Mutating a minibinder against MutT

The target was the 8-oxo-dGTP pyrophosphatase MutT (NUDIX family) from Actinomycetes.

Target sequence: MSDDFTATLPRKRMAAGVLLSDGRDRVLLVEPTYKPYWEIPGGTVEAGESPHAAAVREIEEELGLPVRPGRLLVTDWVPPRPDRTEGLMLVFDGGILTPEQAARIRLPADELRSWAWCDEPEAGERLPELLARRLAAAVRARDRGTAAYLENGFDLEEQPC

Starting minibinder: DEFERRARAFYDAQSSRIKHALKQVRRGGPGARARLREVLDEFADGAEPYLTPEERARAARARRKGDRAVIDFFRDGVAPRFFRRRQ

Structure prediction before any mutation:
Amino acid sequence: MSDDFTATLPRKRMAAGVLLSDGRDRVLLVEPTYKPYWEIPGGTVEAGESPHAAAVREIEEELGLPVRPGRLLVTDWVPPRPDRTEGLMLVFDGGILTPEQAARIRLPADELRSWAWCDEPEAGERLPELLARRLAAAVRARDRGTAAYLENGFDLEEQPC
Amino acid sequence: DEFERRARAFYDAQSSRIKHALKQVRRGGPGARARLREVLDEFADGAEPYLTPEERARAARARRKGDRAVIDFFRDGVAPRFFRRRQ
Repeated sequence: MSDDFTATLPRKRMAAGVLLSDGRDRVLLVEPTYKPYWEIPGGTVEAGESPHAAAVREIEEELGLPVRPGRLLVTDWVPPRPDRTEGLMLVFDGGILTPEQAARIRLPADELRSWAWCDEPEAGERLPELLARRLAAAVRARDRGTAAYLENGFDLEEQPC
Repeated sequence: DEFERRARAFYDAQSSRIKHALKQVRRGGPGARARLREVLDEFADGAEPYLTPEERARAARARRKGDRAVIDFFRDGVAPRFFRRRQ
């Protein structure tokens, strides 16, 4: 029998996303085949996998690119809802893709329908509000050389009472 | 309005299951295609209260065509009624 007490402690899901830019104030977003809104590229952190390793793996799976993200830009605690458990959603700095790298993007057609370079208004039209807040915080953190902790996409000083 | 909120919540919850199943199919795990079919069958069954009679007939046709047809029907044929843009 395992004596690992930590296996009995509460768990939170984790996901790792990657902020990719074209160097012209646009970010890379992906369009899933199975739901009507877009996402920051990334996905679930698997058992035994670090969040950074998940980011590397997901970018290769979703874009076909061997990108190694740099530093963490955002940690966002998403509260539980009736339809899903709480989670920690991370965003890493993926840096700037060259036009040659972007030309090599290959999407898994069963999962992703398209991708696009999106400026701020285009991202706001494609993303749900939570993801749009998370993306905006990630861009600010990258530009300022900082990292942000969010809850439900809000900085702690922005949350109501 | 409450009806639409329930439909969106249902869709969001099921879309996570669909995403996971699609990733497992791509990874080539044994039984992954059967699990995708199960997920999509449960999705289609659970979606029935939110469908018009015409949509139910179209969903039945999509299920006979296969998994991709089901995904496409719900994403392109049903979801726009519940996830409309406001601009």

All structures and binding changes were computed by a model that predicted and judged each variant's interface; none was measured.

Round 1. F82L exchanged an aromatic ring for a smaller aliphatic side chain on helix 4 of the binder, where F82 had no persistent contact with the target. The mutation was predicted to strengthen binding, and it became part of the parent sequence. L82 did not engage the target either, so the contacts offered no explanation for the gain.

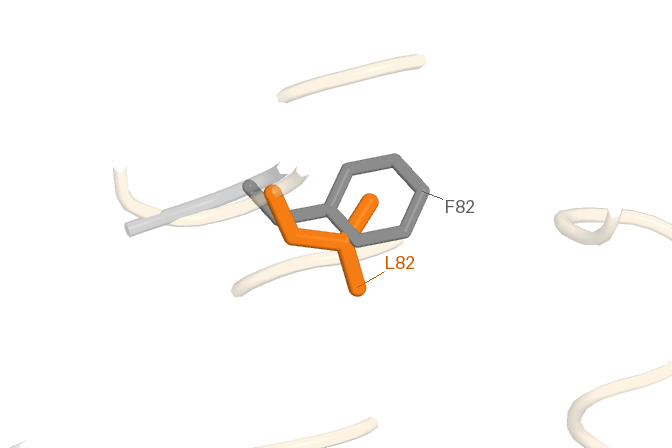
F82L, with no target residue near enough to draw; in the close-ups the old side chain is gray, the new one orange and target residues blue. In every panel, a dashed line is a polar contact in that particular model; the description keeps to bonds found in a majority of the models.

Round 2. H20Y placed a tyrosine on helix 1, where the histidine had made no lasting contact. The H20Y variant probably bound better, according to the model, and was carried forward. Y20 lay against target T44 and E46 and hydrogen-bonded to E46. The longer side chain apparently spanned a gap that histidine could not, offering a ring for packing and a hydroxyl for the carboxylate.

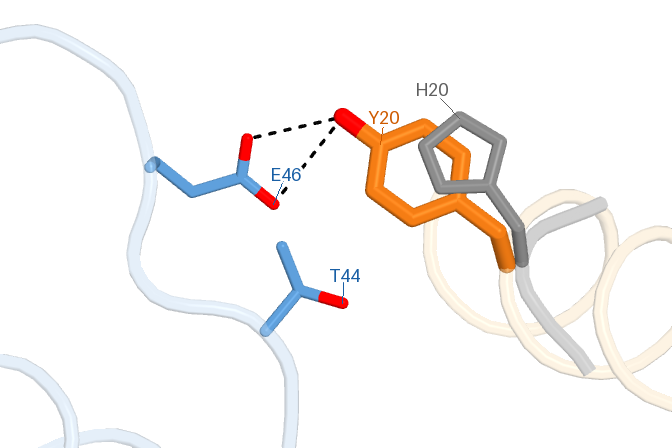
H20Y beside target T44 and E46.

Round 3. R27V replaced a helix 1 arginine that formed salt bridges with target E46, E58 and E61 while sitting close to target R57. Modelling suggested poorer binding, and the parent sequence stood. V27 no longer reached the target, and binder Y20 lost its packing against target T44 and E46. A short, uncharged side chain presumably had little to offer this cluster of glutamates.

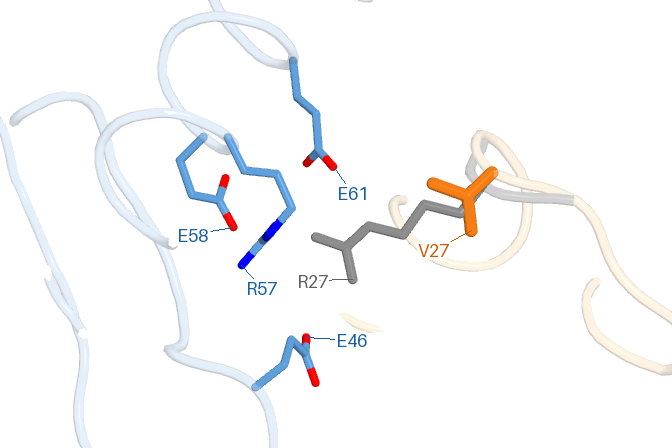
R27V with target E46, R57, E58 and E61.

Round 4. K65R swapped one basic residue for another on helix 3, at a position with no regular partner on the target. The mutation left predicted binding essentially unchanged and was not kept. R65 also stayed out of the interface, so there was probably little for such a conservative exchange to alter.

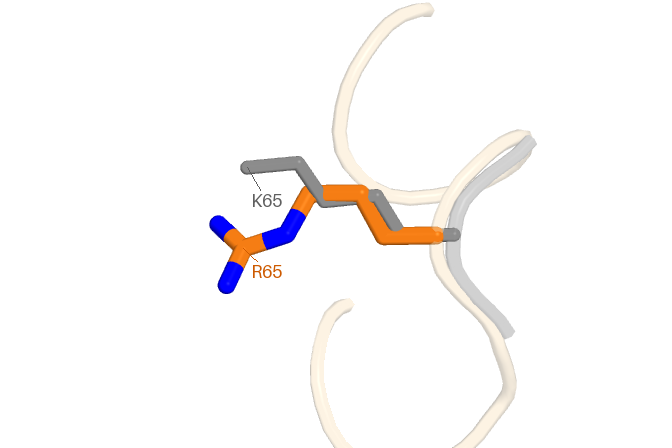
K65R, with no target residue within drawing distance.

Round 5. R75Y changed a helix 4 arginine that paired with target E31, lay along the target loop from T33 to P36 and hydrogen-bonded to the K35 backbone, with the like charge of target R113 nearby. The variant was predicted to bind far worse and was dropped. Y75 still covered the loop and found a hydrogen bond to the backbone of target Y34, but the salt bridge and the K35 bond were gone. Binder Y11 also lost its hold on the loop. Packing alone seemed a poor substitute for the arginine's polar interactions.

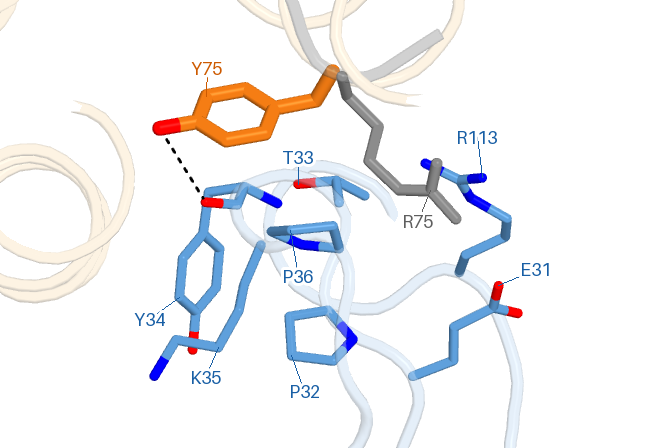
R75Y with target residues E31 through P36 and R113.

Round 6. F83Y added a hydroxyl to a helix 4 ring that rested on target P36 and Y37. The calculation pointed to better binding, and Y83 joined L82 and Y20 in the parent sequence. The tyrosine kept the same partners and made no new hydrogen bond to the target, while on helix 1 binder K19 gained packing against target E39. A subtle change in how the binder sat was possible, but the contacts did not clearly account for the improvement.

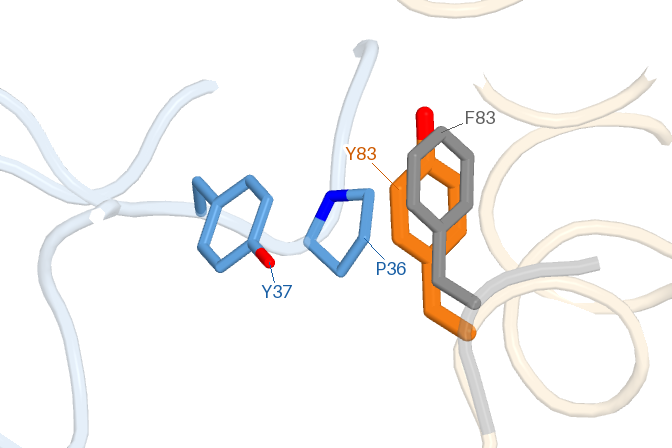
F83Y next to target P36 and Y37.

Round 7. R75Y came up again, now alongside Y83, with the arginine still bridging to target E31 and gripping the T33 to P36 loop. The mutation greatly weakened predicted binding, so R75 stayed. This time Y75 only rested against target Y34, K35 and P36, with neither a salt bridge nor a hydrogen bond. A large loss in both backgrounds argued that the arginine itself mattered.

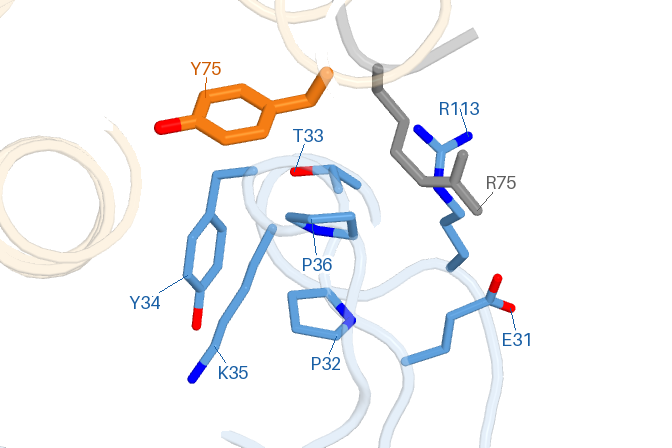
R75Y in round 7, with target E31 through P36 and R113.

Round 8. S15T added a methyl group to a helix 1 serine tucked against target Y34 and K35. The S15T variant probably bound worse, by the model's estimate, and was set aside. T15 touched the same residues, so no lost contact explained the result. A beta-branched side chain may have fitted less comfortably there, and threonine is generally not well suited to helices.

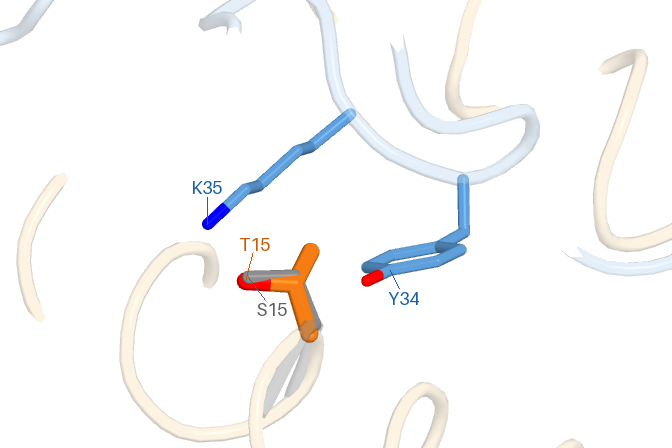
S15T beside target Y34 and K35.

Round 9. A79W put the largest side chain in place of a helix 4 alanine that touched target P36. Evaluation in the model suggested poorer binding, and the alanine was retained. W79 made no stable contact with the target, and new interactions elsewhere, including a salt bridge from binder D12 to target R81, did not compensate. The indole was probably too large for the space that a methyl group had filled against the proline.

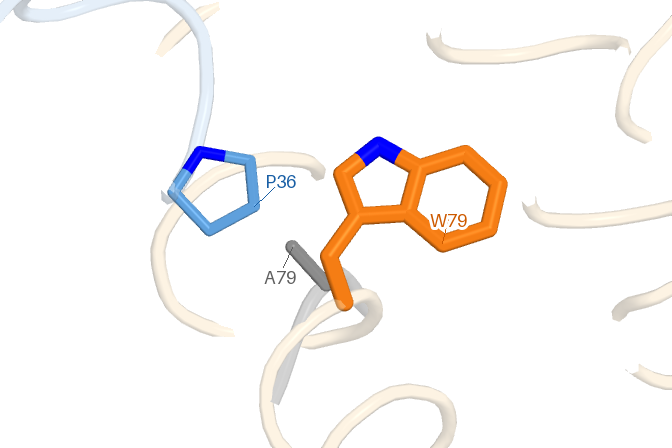
A79W with target P36.

Round 10. K19V removed a helix 1 lysine that leaned on target Y34 and E39 and formed a salt bridge with the latter. The mutation left computed binding about where it had been, and the parent sequence kept K19. V19 still touched target Y34 and picked up target E111. Binder D12 gained a hydrogen bond and packing with target Y37, while binder L22 came away from Y34. Either the E39 salt bridge contributed little or the new contacts offset its loss.

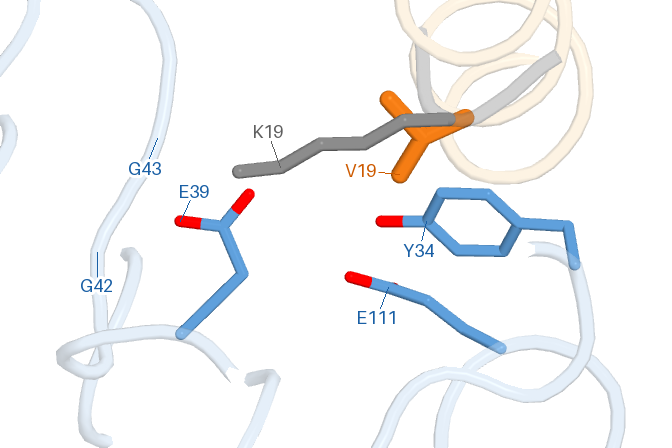
K19V among target Y34, E39, G42, G43 and E111.

Round 11. K23Y replaced the lysine one turn further along helix 1, which formed salt bridges with target E58, E62 and E111. This variant was expected to bind far worse and was discarded. Y23 instead lay against target E46 and hydrogen-bonded to it and to target R57, while binder Y20 lost its contact with target T44. Neutral hydrogen bonds apparently could not replace a positive charge held among several carboxylates.

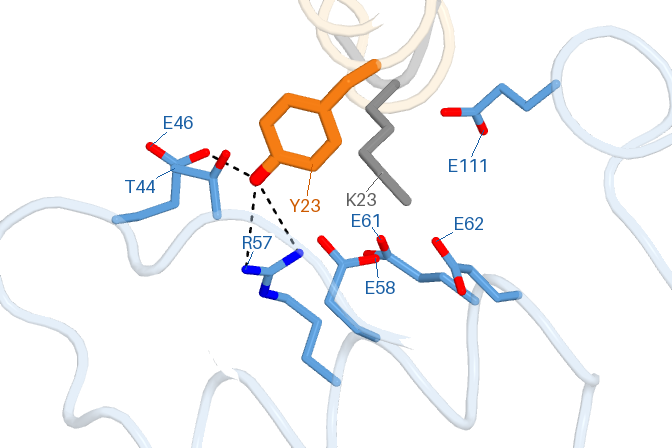
K23Y with target T44, E46, R57, E58, E61, E62 and E111.

Round 12. R75G stripped away the whole side chain that linked helix 4 to target E31 and the T33 to P36 loop. The prediction indicated much poorer binding, and the parent sequence was unchanged. G75 only grazed target T33, Y34 and K35, and binder R68 lost its hydrogen bond to the backbone of target D110. As with tyrosine, the missing salt bridge and K35 hydrogen bond were the likely cause, here joined by lost packing and perhaps a looser helix.

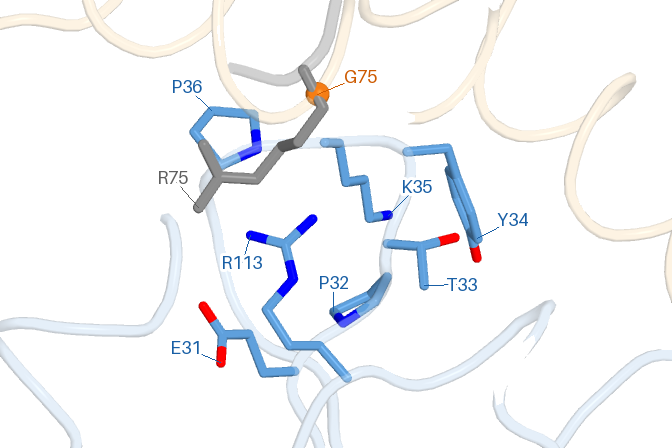
R75G with target E31 through P36 and R113.

Round 13. Y20H restored the original histidine in place of the tyrosine that contacted target T44 and E46. The reversion weakened predicted binding, so Y20 remained. H20 once more failed to engage the target. This mirrored round 2 and supported the idea that the tyrosine's packing and hydrogen bond were useful with or without Y83.

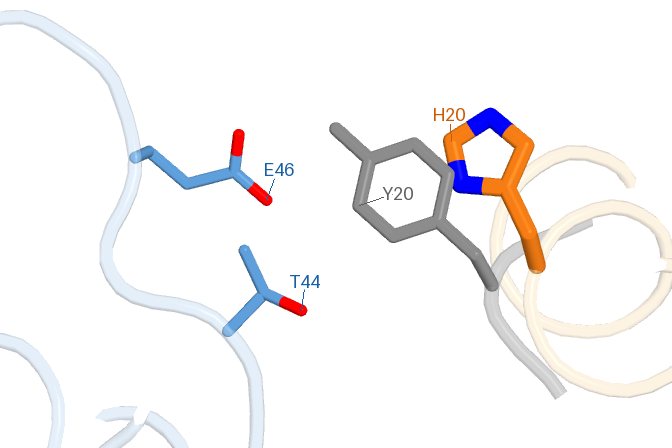
Y20H beside target T44 and E46.

Round 14. R27Y put an aromatic ring where the arginine bridged to target E46, E58 and E61. The R27Y variant probably bound far worse, as modelled, and was not adopted. Y27 rested on target E61 and hydrogen-bonded to it and to target R57, but the salt bridges were gone. Binder Y20 also lost its packing on target T44 and its hydrogen bond to E46. Reaching this patch without a positive charge seemed insufficient.

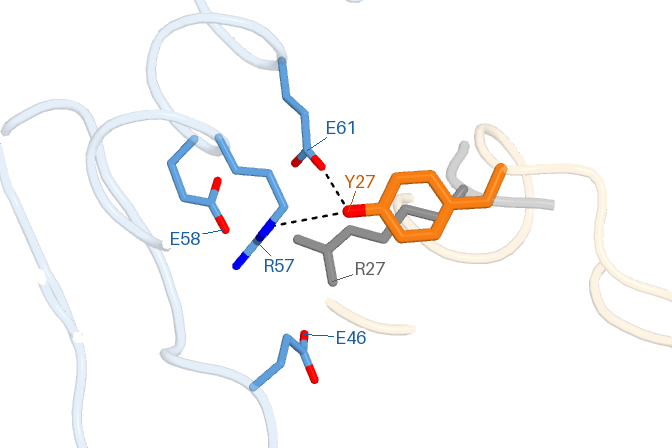
R27Y with target E46, R57, E58 and E61.

Round 15. Y20R introduced a positive charge in place of the ring that lay on target T44 and E46 and hydrogen-bonded to the glutamate. The computed result was poorer binding, and tyrosine was kept. R20 formed a salt bridge with target E46 but reproduced none of the packing. Taken with the histidine result, this suggested that the position rewarded a ring long enough to lie across both residues more than it rewarded charge.

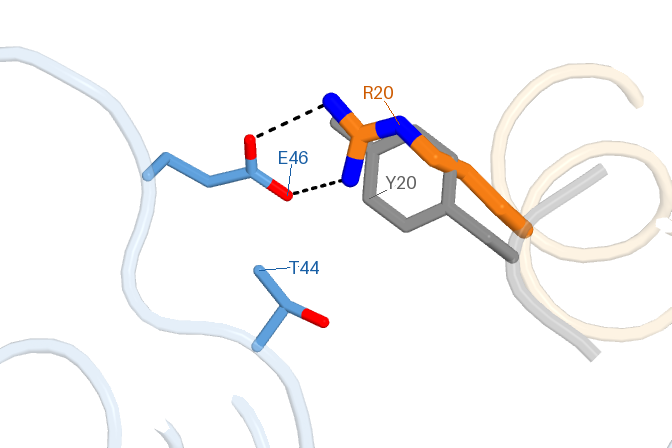
Y20R next to target T44 and E46.

Round 16. R27D reversed the charge of the arginine facing target E46, E58 and E61. The mutation sharply weakened predicted binding and was rejected. D27 made no salt bridges and sat near the like charge of target E61, so repulsion probably added to the lost attraction. As with valine and tyrosine here, binder Y20 lost contacts too, hinting that R27 helped hold this stretch of helix 1 against the target.

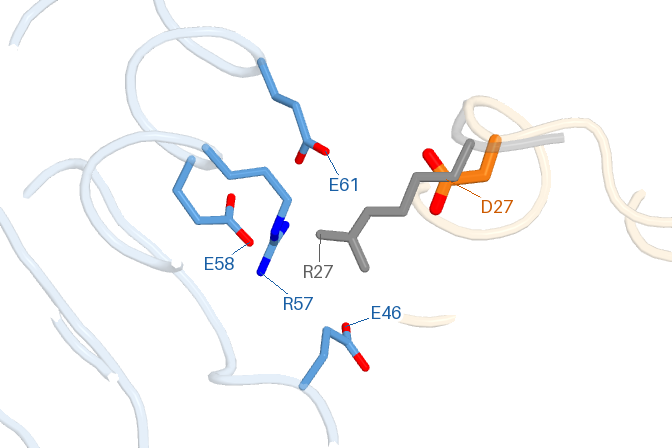
R27D with target E46, R57, E58 and E61.

Round 17. R68H shortened a helix 4 residue that hydrogen-bonded to the backbone of target D110. The variant probably bound worse, going by the prediction, and R68 stayed. H68 had no consistent partner, presumably because it could not reach that backbone. A new salt bridge between binder D72 and target R113 did not make up the difference.

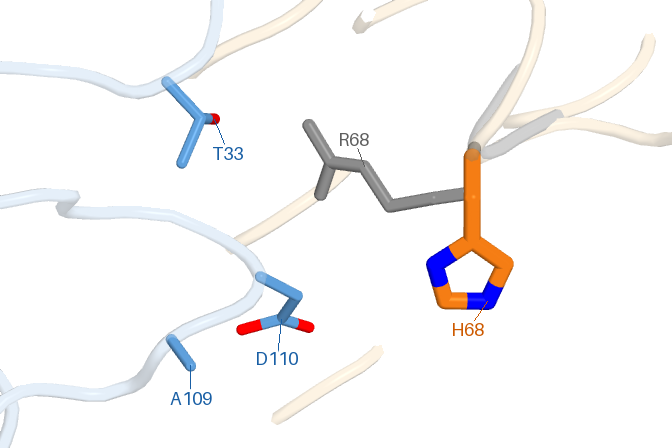
R68H near target T33, A109 and D110.

Round 18. K23R kept the charge but enlarged the side chain that paired with target E58, E62 and E111. Modelling suggested poorer binding, and the lysine was retained. R23 kept those salt bridges and added one to target E61, but it also approached the positive charge of target R57. Binder Y20 lost its packing on target T44 and its hydrogen bond to E46. The bulkier guanidinium group may have cost more in repulsion and disturbed packing than the extra pairing returned.

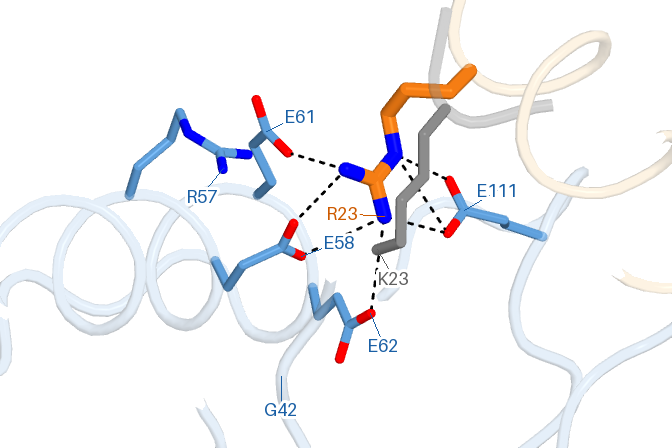
K23R among target G42, R57, E58, E61, E62 and E111.

The best design carried H20Y, F82L and F83Y. It was predicted to bind far better than the starting minibinder, and its interface was modelled with confidence.

Final sequence: DEFERRARAFYDAQSSRIKYALKQVRRGGPGARARLREVLDEFADGAEPYLTPEERARAARARRKGDRAVIDFFRDGVAPRLYRRRQ

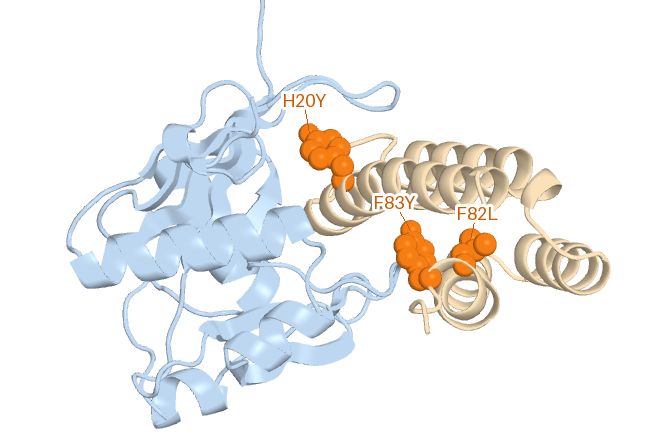
The final complex, with the target in pale blue, the binder in pale orange and the side chains that differ from the start as orange spheres.

Overall, the predictions favored a binder that met the target's glutamate cluster with well-placed positive charges on helix 1. Binder position 23 did best as lysine, facing target E58, E62 and E111, where even arginine fell short. Position 27 did best as arginine, facing target E46, E58 and E61. Beside them, position 20 preferred tyrosine over histidine or arginine for covering target T44 and E46. The charge at binder position 19 appeared dispensable, since valine served about as well.

The other anchor was the target loop from T33 to Y37. There the predictions strongly favored binder R75, which combined packing, a backbone hydrogen bond and a salt bridge to target E31. They also preferred small binder residues against the loop, S15 and A79, and tyrosine over phenylalanine at 83. Elsewhere they favored binder R68, reaching the backbone of target D110, and leucine at 82, for reasons the contacts did not reveal. The changes to avoid, on this evidence, were added bulk at binder positions 15 and 79 and, above all, loss of the positive charge at 23, 27 or 75.